Nanobody variants against a RelE/ParE family toxin

A methionine lies among the exposed strands of the target, a RelE/ParE family toxin from a type II toxin-antitoxin system. Threonines, valines, an aspartate and an arginine share that surface, and together they form much of the site for the binder, a nanobody (VHH). All structures and binding outcomes described here come from computation, and none has been measured.

Target sequence: MSWAWEYAFGAEEAARTAPTAFLTEVERKAAELVRAAEAQYLQGRSHVGGDPKGGDITVPGGMFTYRIVVRAERVYVVQITHLGF

Starting nanobody: QLQLVESGGGLVQPGGSLRLSCEASGFAVSRNPMYWYRQAPGKQRELVAFILISGETMYADSVKGRFTISRDNAKNTVYLQMNSLRPEDTAIYYCVTTLIDGFEVTSYWGKGTPVTVSS

The two are predicted to dock like this:
Amino acid sequence: MSWAWEYAFGAEEAARTAPTAFLTEVERKAAELVRAAEAQYLQGRSHVGGDPKGGDITVPGGMFTYRIVVRAERVYVVQITHLGF
Amino acid sequence: QLQLVESGGGLVQPGGSLRLSCEASGFAVSRNPMYWYRQAPGKQRELVAFILISGETMYADSVKGRFTISRDNAKNTVYLQMNSLRPEDTAIYYCVTTLIDGFEVTSYWGKGTPVTVSS
């Protein structure tokens, strides 16, 4: 079983209109978060108790907000925030 | 009740400086991302700077090197130091935060503080 990332519903719509260069950076970083989450959480056993995992992270051109859902083996991008030009 | 109150705007000559303040209540600036947006007459709103919970900051290219965002957690206040101001910086400046509950993202906006840069 492998981890993956995806946009959450609201962020899917924002991603449809965001600049391609910015989206490329978001998606690259999301893939990095997936690899880190996979390394940290062992399949079939690992679930870190306590608060939901996630946060805000910068990329060139802005930032995005993410959530890690260990049971689903998913990193969800829940908001993207693009700096103005 | 969440509230954001901006202050410090005004009229300034090109090349001058202003420091905007945003006092927050109902949430902690240390535990939420904070943003400065601006909107000039007849233009779309523009995100000019943000500071994350970690303290990491980023700036739009148009203000990079001239504006500095910072926060004072004890005063629950976020600042925007604006140096080397240009007529193009004329706008209403808004302090903004987002709160996230599960997958739901809600933005809260201050009423804004006007900045005019003109001779």

Numbering is sequential along each chain and follows no antibody scheme. In the starting design, the binder's Tyr35 in CDR1 and Phe50 and Leu52 in CDR2 gather around that methionine, Met63 of the target, while CDR3 reaches across to target Arg67, Tyr76 and Val78. Each variant adds one mutation to the running best, which at first is the starting design.

L52V shortens the binder's Leu52, which rests against target Asp56, Ile57, Thr58 and Met63. The mutation appears inconsequential for predicted binding, and Leu52 stays. Valine loses Ile57, while the binder's Ile53 and Met58 pick up target Asp56 and Gly62, respectively. Those gains may offset the shorter reach.

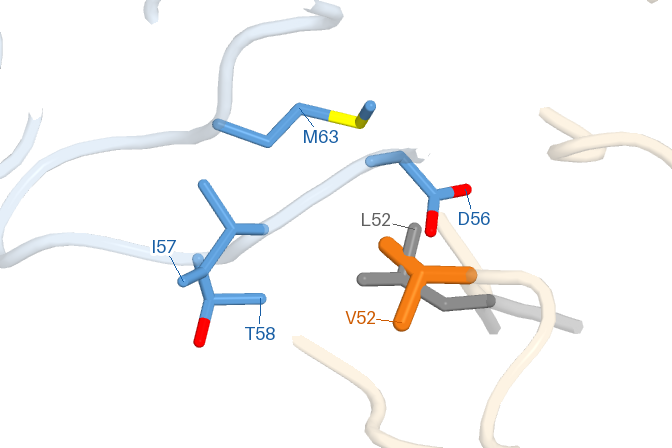
L52V beside target Asp56, Ile57, Thr58 and Met63, with the old side chain gray, the new one orange and target residues blue. Only one of the repeated predictions is pictured each time, with dashes for its possible hydrogen bonds; only those that persist from model to model count as bonds in the text.

E56S changes the binder's Glu56, a CDR2 residue that lies against target Thr58 and hydrogen bonds to it. In the model this seems to hurt binding badly, and it is set aside. No reliable placement of the nanobody emerges. Serine gives up both length and negative charge, and this variant alone cannot separate the two.

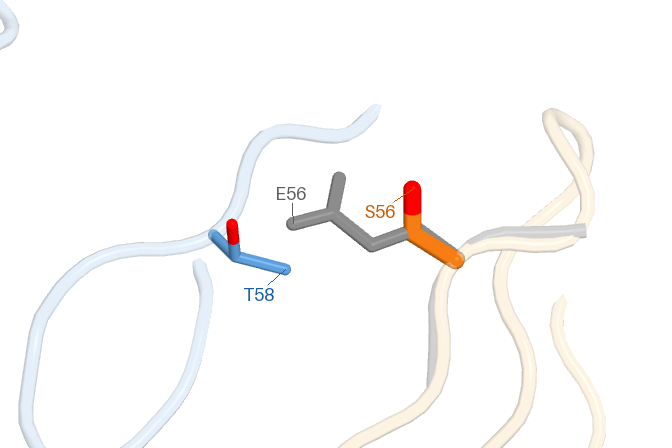
E56S overlaid on the earlier pose, near target Thr58.

Y35N replaces the binder's Tyr35, which touches target Met63 and Thr81. Set against the running best, the variant is far inferior in predicted binding, so tyrosine remains. The arrangement of the complex becomes uncertain. A small polar amide probably cannot cover the methionine as an aromatic ring does.

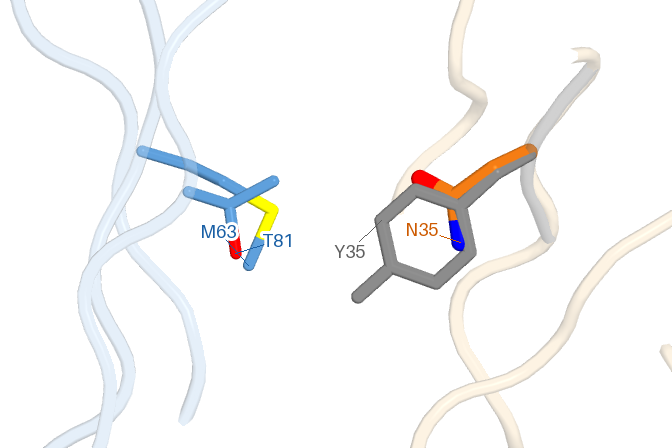
Y35N overlaid on the earlier pose, with target Met63 and Thr81.

E56T puts a branched, neutral side chain in place of binder Glu56, the hydrogen bond partner of target Thr58. This variant is predicted to be a much weaker binder and is dropped. It has no dependable docking geometry. As with serine, a short side chain bearing a hydroxyl seems a poor substitute for the acid.

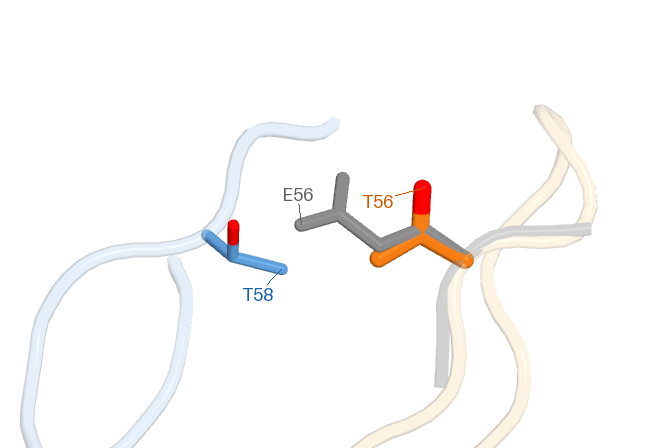
E56T superimposed on the earlier pose, beside target Thr58.

I100V trims a carbon from the binder's Ile100, which sits in CDR3 against target Thr65. The mutation appears beneficial to predicted binding and joins the running best. Val100 contacts target Arg67 in place of Thr65. The smaller side chain may let the loop settle more comfortably along the arginine, whose stem offers a nonpolar surface.

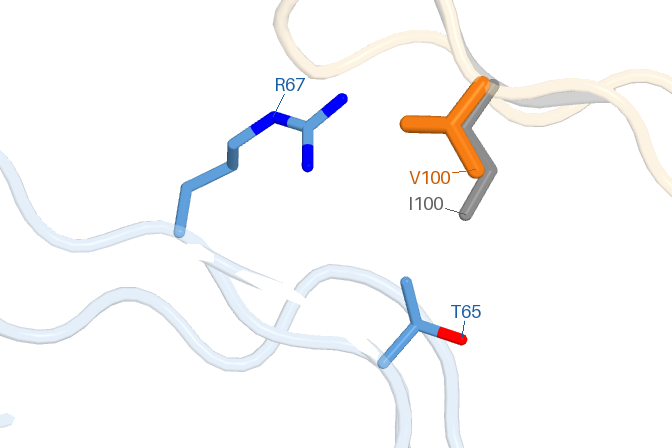
I100V with target Thr65 and Arg67.

P33D introduces an acid at the binder's Pro33, a CDR1 residue that only grazes target Asp56. It seems to hurt computed binding severely, and proline is retained. The model cannot place this variant with confidence. Repulsion between the two aspartates is a plausible cause, as is the loss of proline's restraint on the loop.

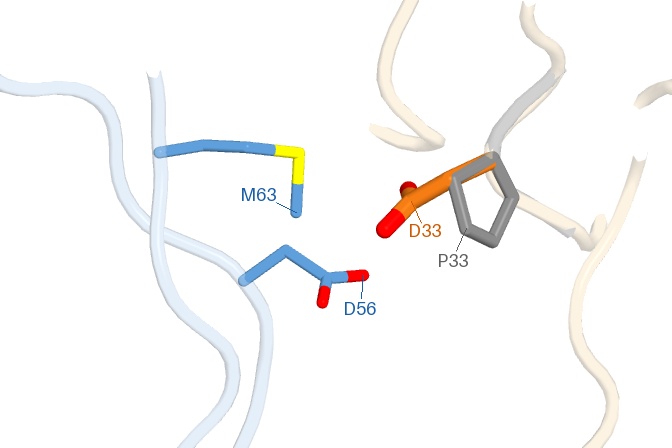
P33D overlaid on the earlier pose, near target Asp56 and Met63.

F103L removes the ring from the binder's Phe103 in CDR3, which now touches target Arg67, Val69, Tyr76 and Val78. Compared with the running best, the variant has superior predicted binding and is carried forward. Leucine keeps all those partners except Val69. Elsewhere, binder Glu46 leaves target Gly84, and backbone hydrogen bonds are lost from binder Leu47 to Gly84 and from binder Gly102 to Arg67. Leucine may fit this patch with less strain, but the contacts alone do not explain the gain.

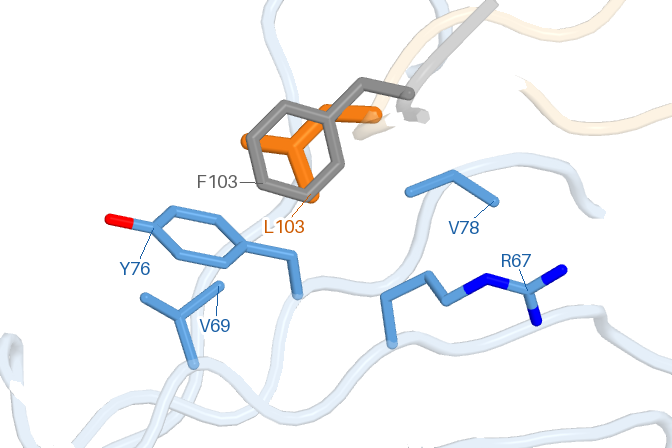
F103L among target Arg67, Val69, Tyr76 and Val78.

V100Y places an aromatic ring where the binder's Val100 meets target Arg67. The result is a far weaker binder in the prediction, so valine stays. No trustworthy complex is obtained, perhaps because tyrosine is too bulky to fit between CDR3 and the target's strands.

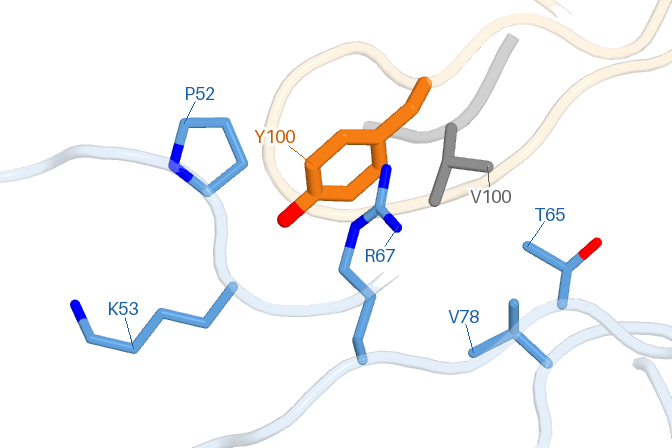
V100Y superimposed on the earlier pose, with target Pro52, Lys53, Thr65, Arg67 and Val78.

E56D shortens binder Glu56, still hydrogen bonded to target Thr58, while preserving its charge. The change appears to make little difference to predicted binding, and glutamate is kept. Aspartate makes only a glancing contact with Thr58 and lacks the hydrogen bond. Taken with the serine and threonine variants, this suggests that the negative charge matters more than that bond, although the contacts reveal no charged partner.

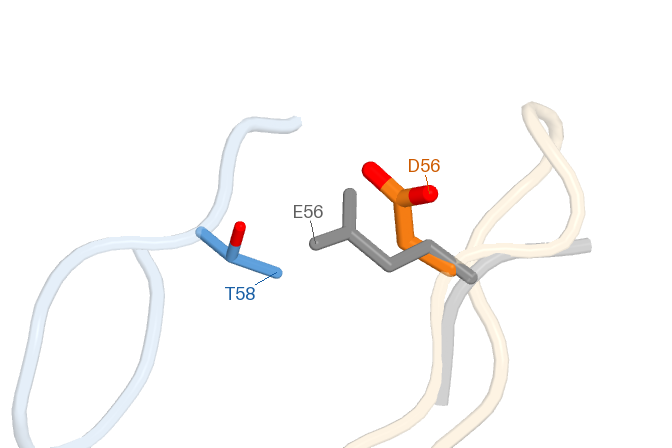
E56D next to target Thr58.

L52I moves the branch point of binder Leu52, which lies over target Asp56, Ile57, Thr58 and Met63. This seems not to matter for modelled binding, and the running best is unchanged. Isoleucine reaches the same residues, and binder Val100 adds a contact with target Val78. The position apparently accepts several aliphatic shapes.

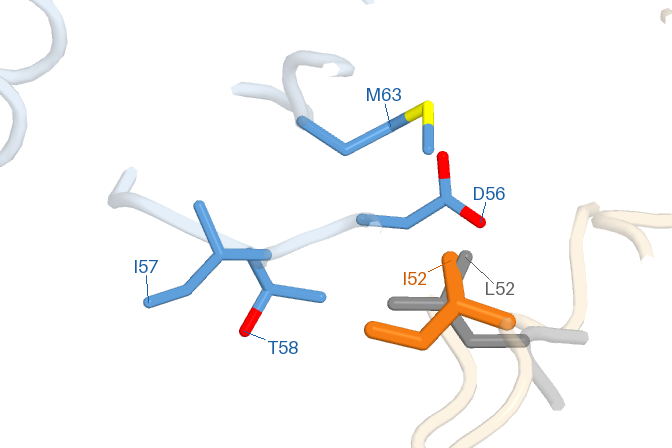
L52I against target Asp56, Ile57, Thr58 and Met63.

M58N exchanges the binder's Met58 in CDR2, which spans target Thr58, Gly62 and Leu83, for a shorter polar residue. Its predicted binding is inferior to that of the running best, and it is not adopted. Asparagine holds on to Leu83 alone. Binder Glu46 and Leu47 regain their links to target Gly84, but these apparently do not make up for a flexible nonpolar chain that bridges the strand and nearby loops.

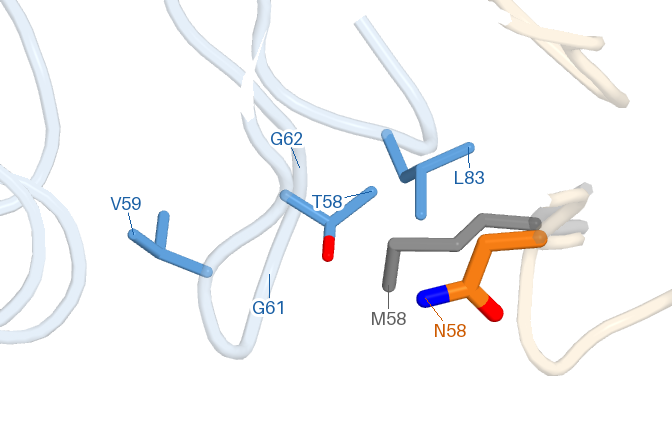
M58N with target Thr58, Val59, Gly61, Gly62 and Leu83.

Y35N is now made in the binder carrying Val100 and Leu103, where Tyr35 still rests on target Met63 and Thr81. The variant is computed to be a much weaker binder and is left behind. Its position on the target is again unresolved, which suggests that the CDR3 changes have not eased the need for tyrosine here.

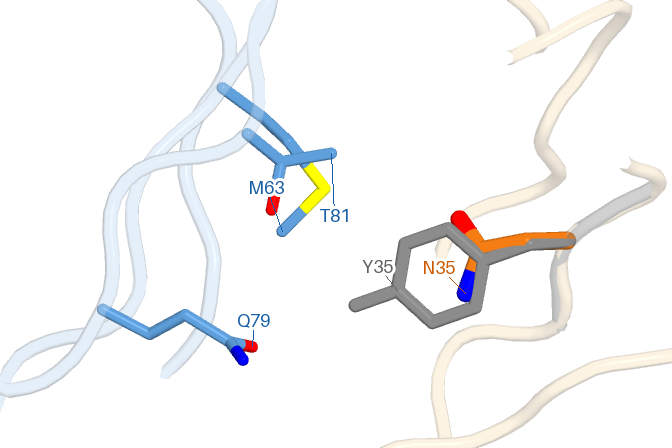
Y35N overlaid on the earlier pose, near target Met63, Gln79 and Thr81.

L103H brings an imidazole to the spot where binder Leu103 touches target Arg67, Tyr76 and Val78. It appears highly detrimental to predicted binding, and leucine remains. The model settles on no convincing pose. Since both leucine and phenylalanine can occupy this largely nonpolar patch, histidine's polarity is the likelier problem than its size.

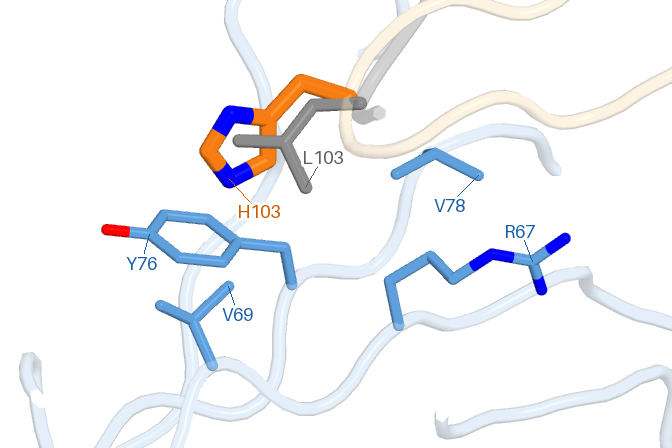
L103H superimposed on the earlier pose, among target Arg67, Val69, Tyr76 and Val78.

F50Y adds a hydroxyl to binder Phe50, whose ring nestles among target Thr58, Gly62, Met63 and Leu83. The addition seems to hurt predicted binding greatly and is rejected. The nanobody docks differently, with Tyr50 against target Gln79 and hydrogen bonded to Thr81. The original niche may offer the hydroxyl neither room nor a partner, and the new bond belongs to a less favorable arrangement.

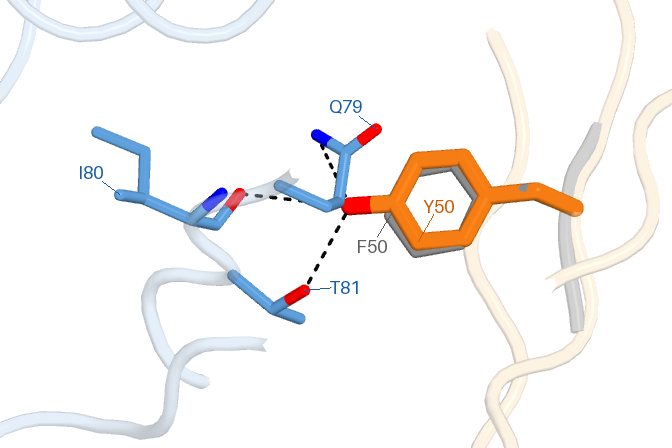
F50Y with the old binder overlaid on the new pose, beside target Gln79, Ile80 and Thr81.

F50L puts an aliphatic side chain in place of the same binder ring, between target Thr58, Gly62, Met63 and Leu83. Against the running best, its modelled binding is far inferior, so Phe50 stays. Leucine reaches only Leu83. The losses spread as well: binder Pro33, Tyr35 and Leu52 come away from target Asp56, Met63 and Ile57, respectively. The phenyl ring probably helps seat its neighbors besides filling its own space.

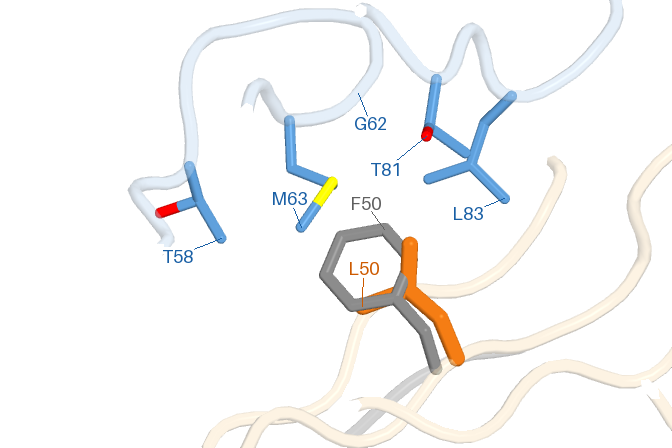
F50L with target Thr58, Gly62, Met63, Thr81 and Leu83.

I53P installs proline in CDR2 at binder Ile53, which just brushes target Asp56. This variant is predicted to be a stronger binder and becomes the running best. Pro53 makes fuller contact with Asp56, while binder Met58 gains target Gly61 and binder Val100 gains target Val78. Proline restricts the backbone and may hold the loop in a shape that suits the site.

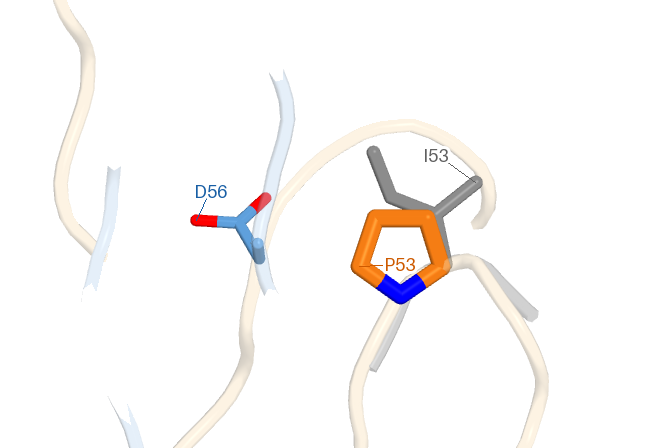
I53P beside target Asp56.

L103F returns phenylalanine to the position where binder Leu103 meets target Arg67, Tyr76 and Val78. The reversal appears detrimental to predicted binding, and leucine is kept. The ring adds target Val69, and the backbone hydrogen bond from binder Gly102 to Arg67 returns. However, binder Tyr35 loses target Thr81 and binder Val100 loses Val78. The larger residue may gain local contacts at the expense of the wider fit.

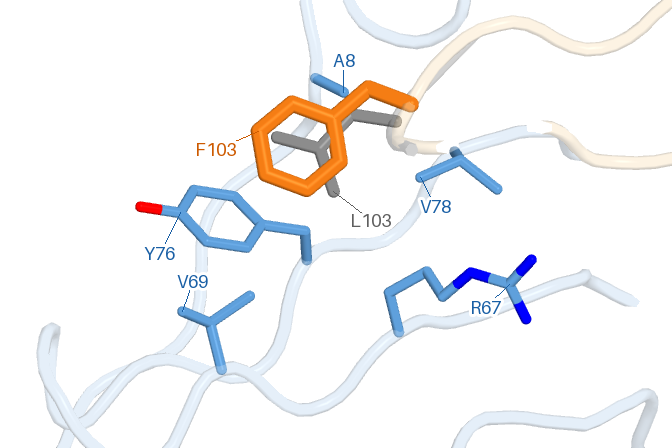
L103F with target Ala8, Arg67, Val69, Tyr76 and Val78.

V100Y is tested with Pro53 in the binder, whose Val100 now lies against both target Arg67 and Val78. It seems to hurt computed binding a great deal and is not taken forward. Tyrosine keeps both partners and reaches target Phe9, and binder Thr98 meets target Gln79. Yet binder Leu103 loses Arg67, Tyr76 and Val78, suggesting that the ring makes room for itself by lifting Leu103 off its patch.

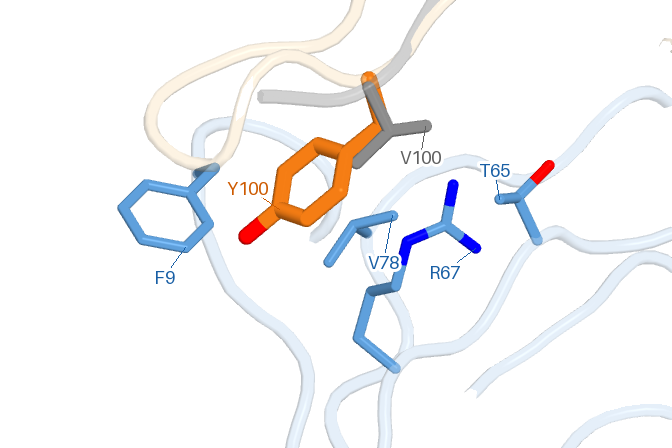
V100Y among target Phe9, Thr65, Arg67 and Val78.

Y35D substitutes a small acid for binder Tyr35 over target Met63 and Thr81. Set beside the running best, the variant is far inferior in predicted binding and is discarded. No bound orientation can be assigned with confidence. Like asparagine, aspartate removes the broad ring, and burying a charge beside methionine would probably add a further cost.

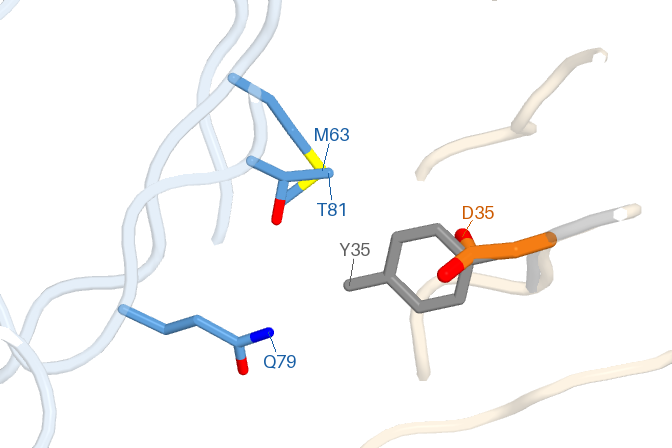
Y35D overlaid on the earlier pose, with target Met63, Gln79 and Thr81.

The best design overall carries I53P, I100V and F103L. Its predicted binding is far better than that of the starting design, and its interface is modelled with confidence.

Final nanobody: QLQLVESGGGLVQPGGSLRLSCEASGFAVSRNPMYWYRQAPGKQRELVAFILPSGETMYADSVKGRFTISRDNAKNTVYLQMNSLRPEDTAIYYCVTTLVDGLEVTSYWGKGTPVTVSS

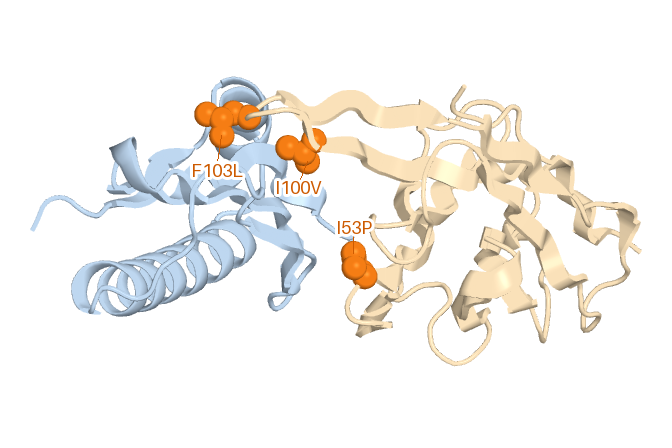
The whole final complex, with the target pale blue, the binder pale orange and the side chains changed by I53P, I100V and F103L as orange spheres.

The predictions favor a binder that covers target Met63 and its neighbors with two aromatic residues, Tyr35 and Phe50. Around them, binder position 52 accepts leucine, isoleucine or valine, and the long nonpolar Met58 bridges target Thr58 and the adjacent loops. Prolines suit binder positions 33 and 53, both beside target Asp56. At binder position 56 the preference is for an acid, with glutamate and aspartate about equal. In CDR3, modest aliphatic side chains fare best against target Arg67, Tyr76 and Val78: valine at 100 and leucine at 103. Binder Leu47 and Val105 also touch the target, but their preferences are untested.

The same predictions argue against small polar or acidic residues at binder position 35, aspartate at 33, tyrosine or leucine at 50, serine or threonine at 56, and asparagine at 58. They also disfavor tyrosine at 100 and histidine at 103, with a milder penalty for phenylalanine at 103. On this surface, an extra contact or hydrogen bond is worth judging by what happens to the rest of the modelled interface.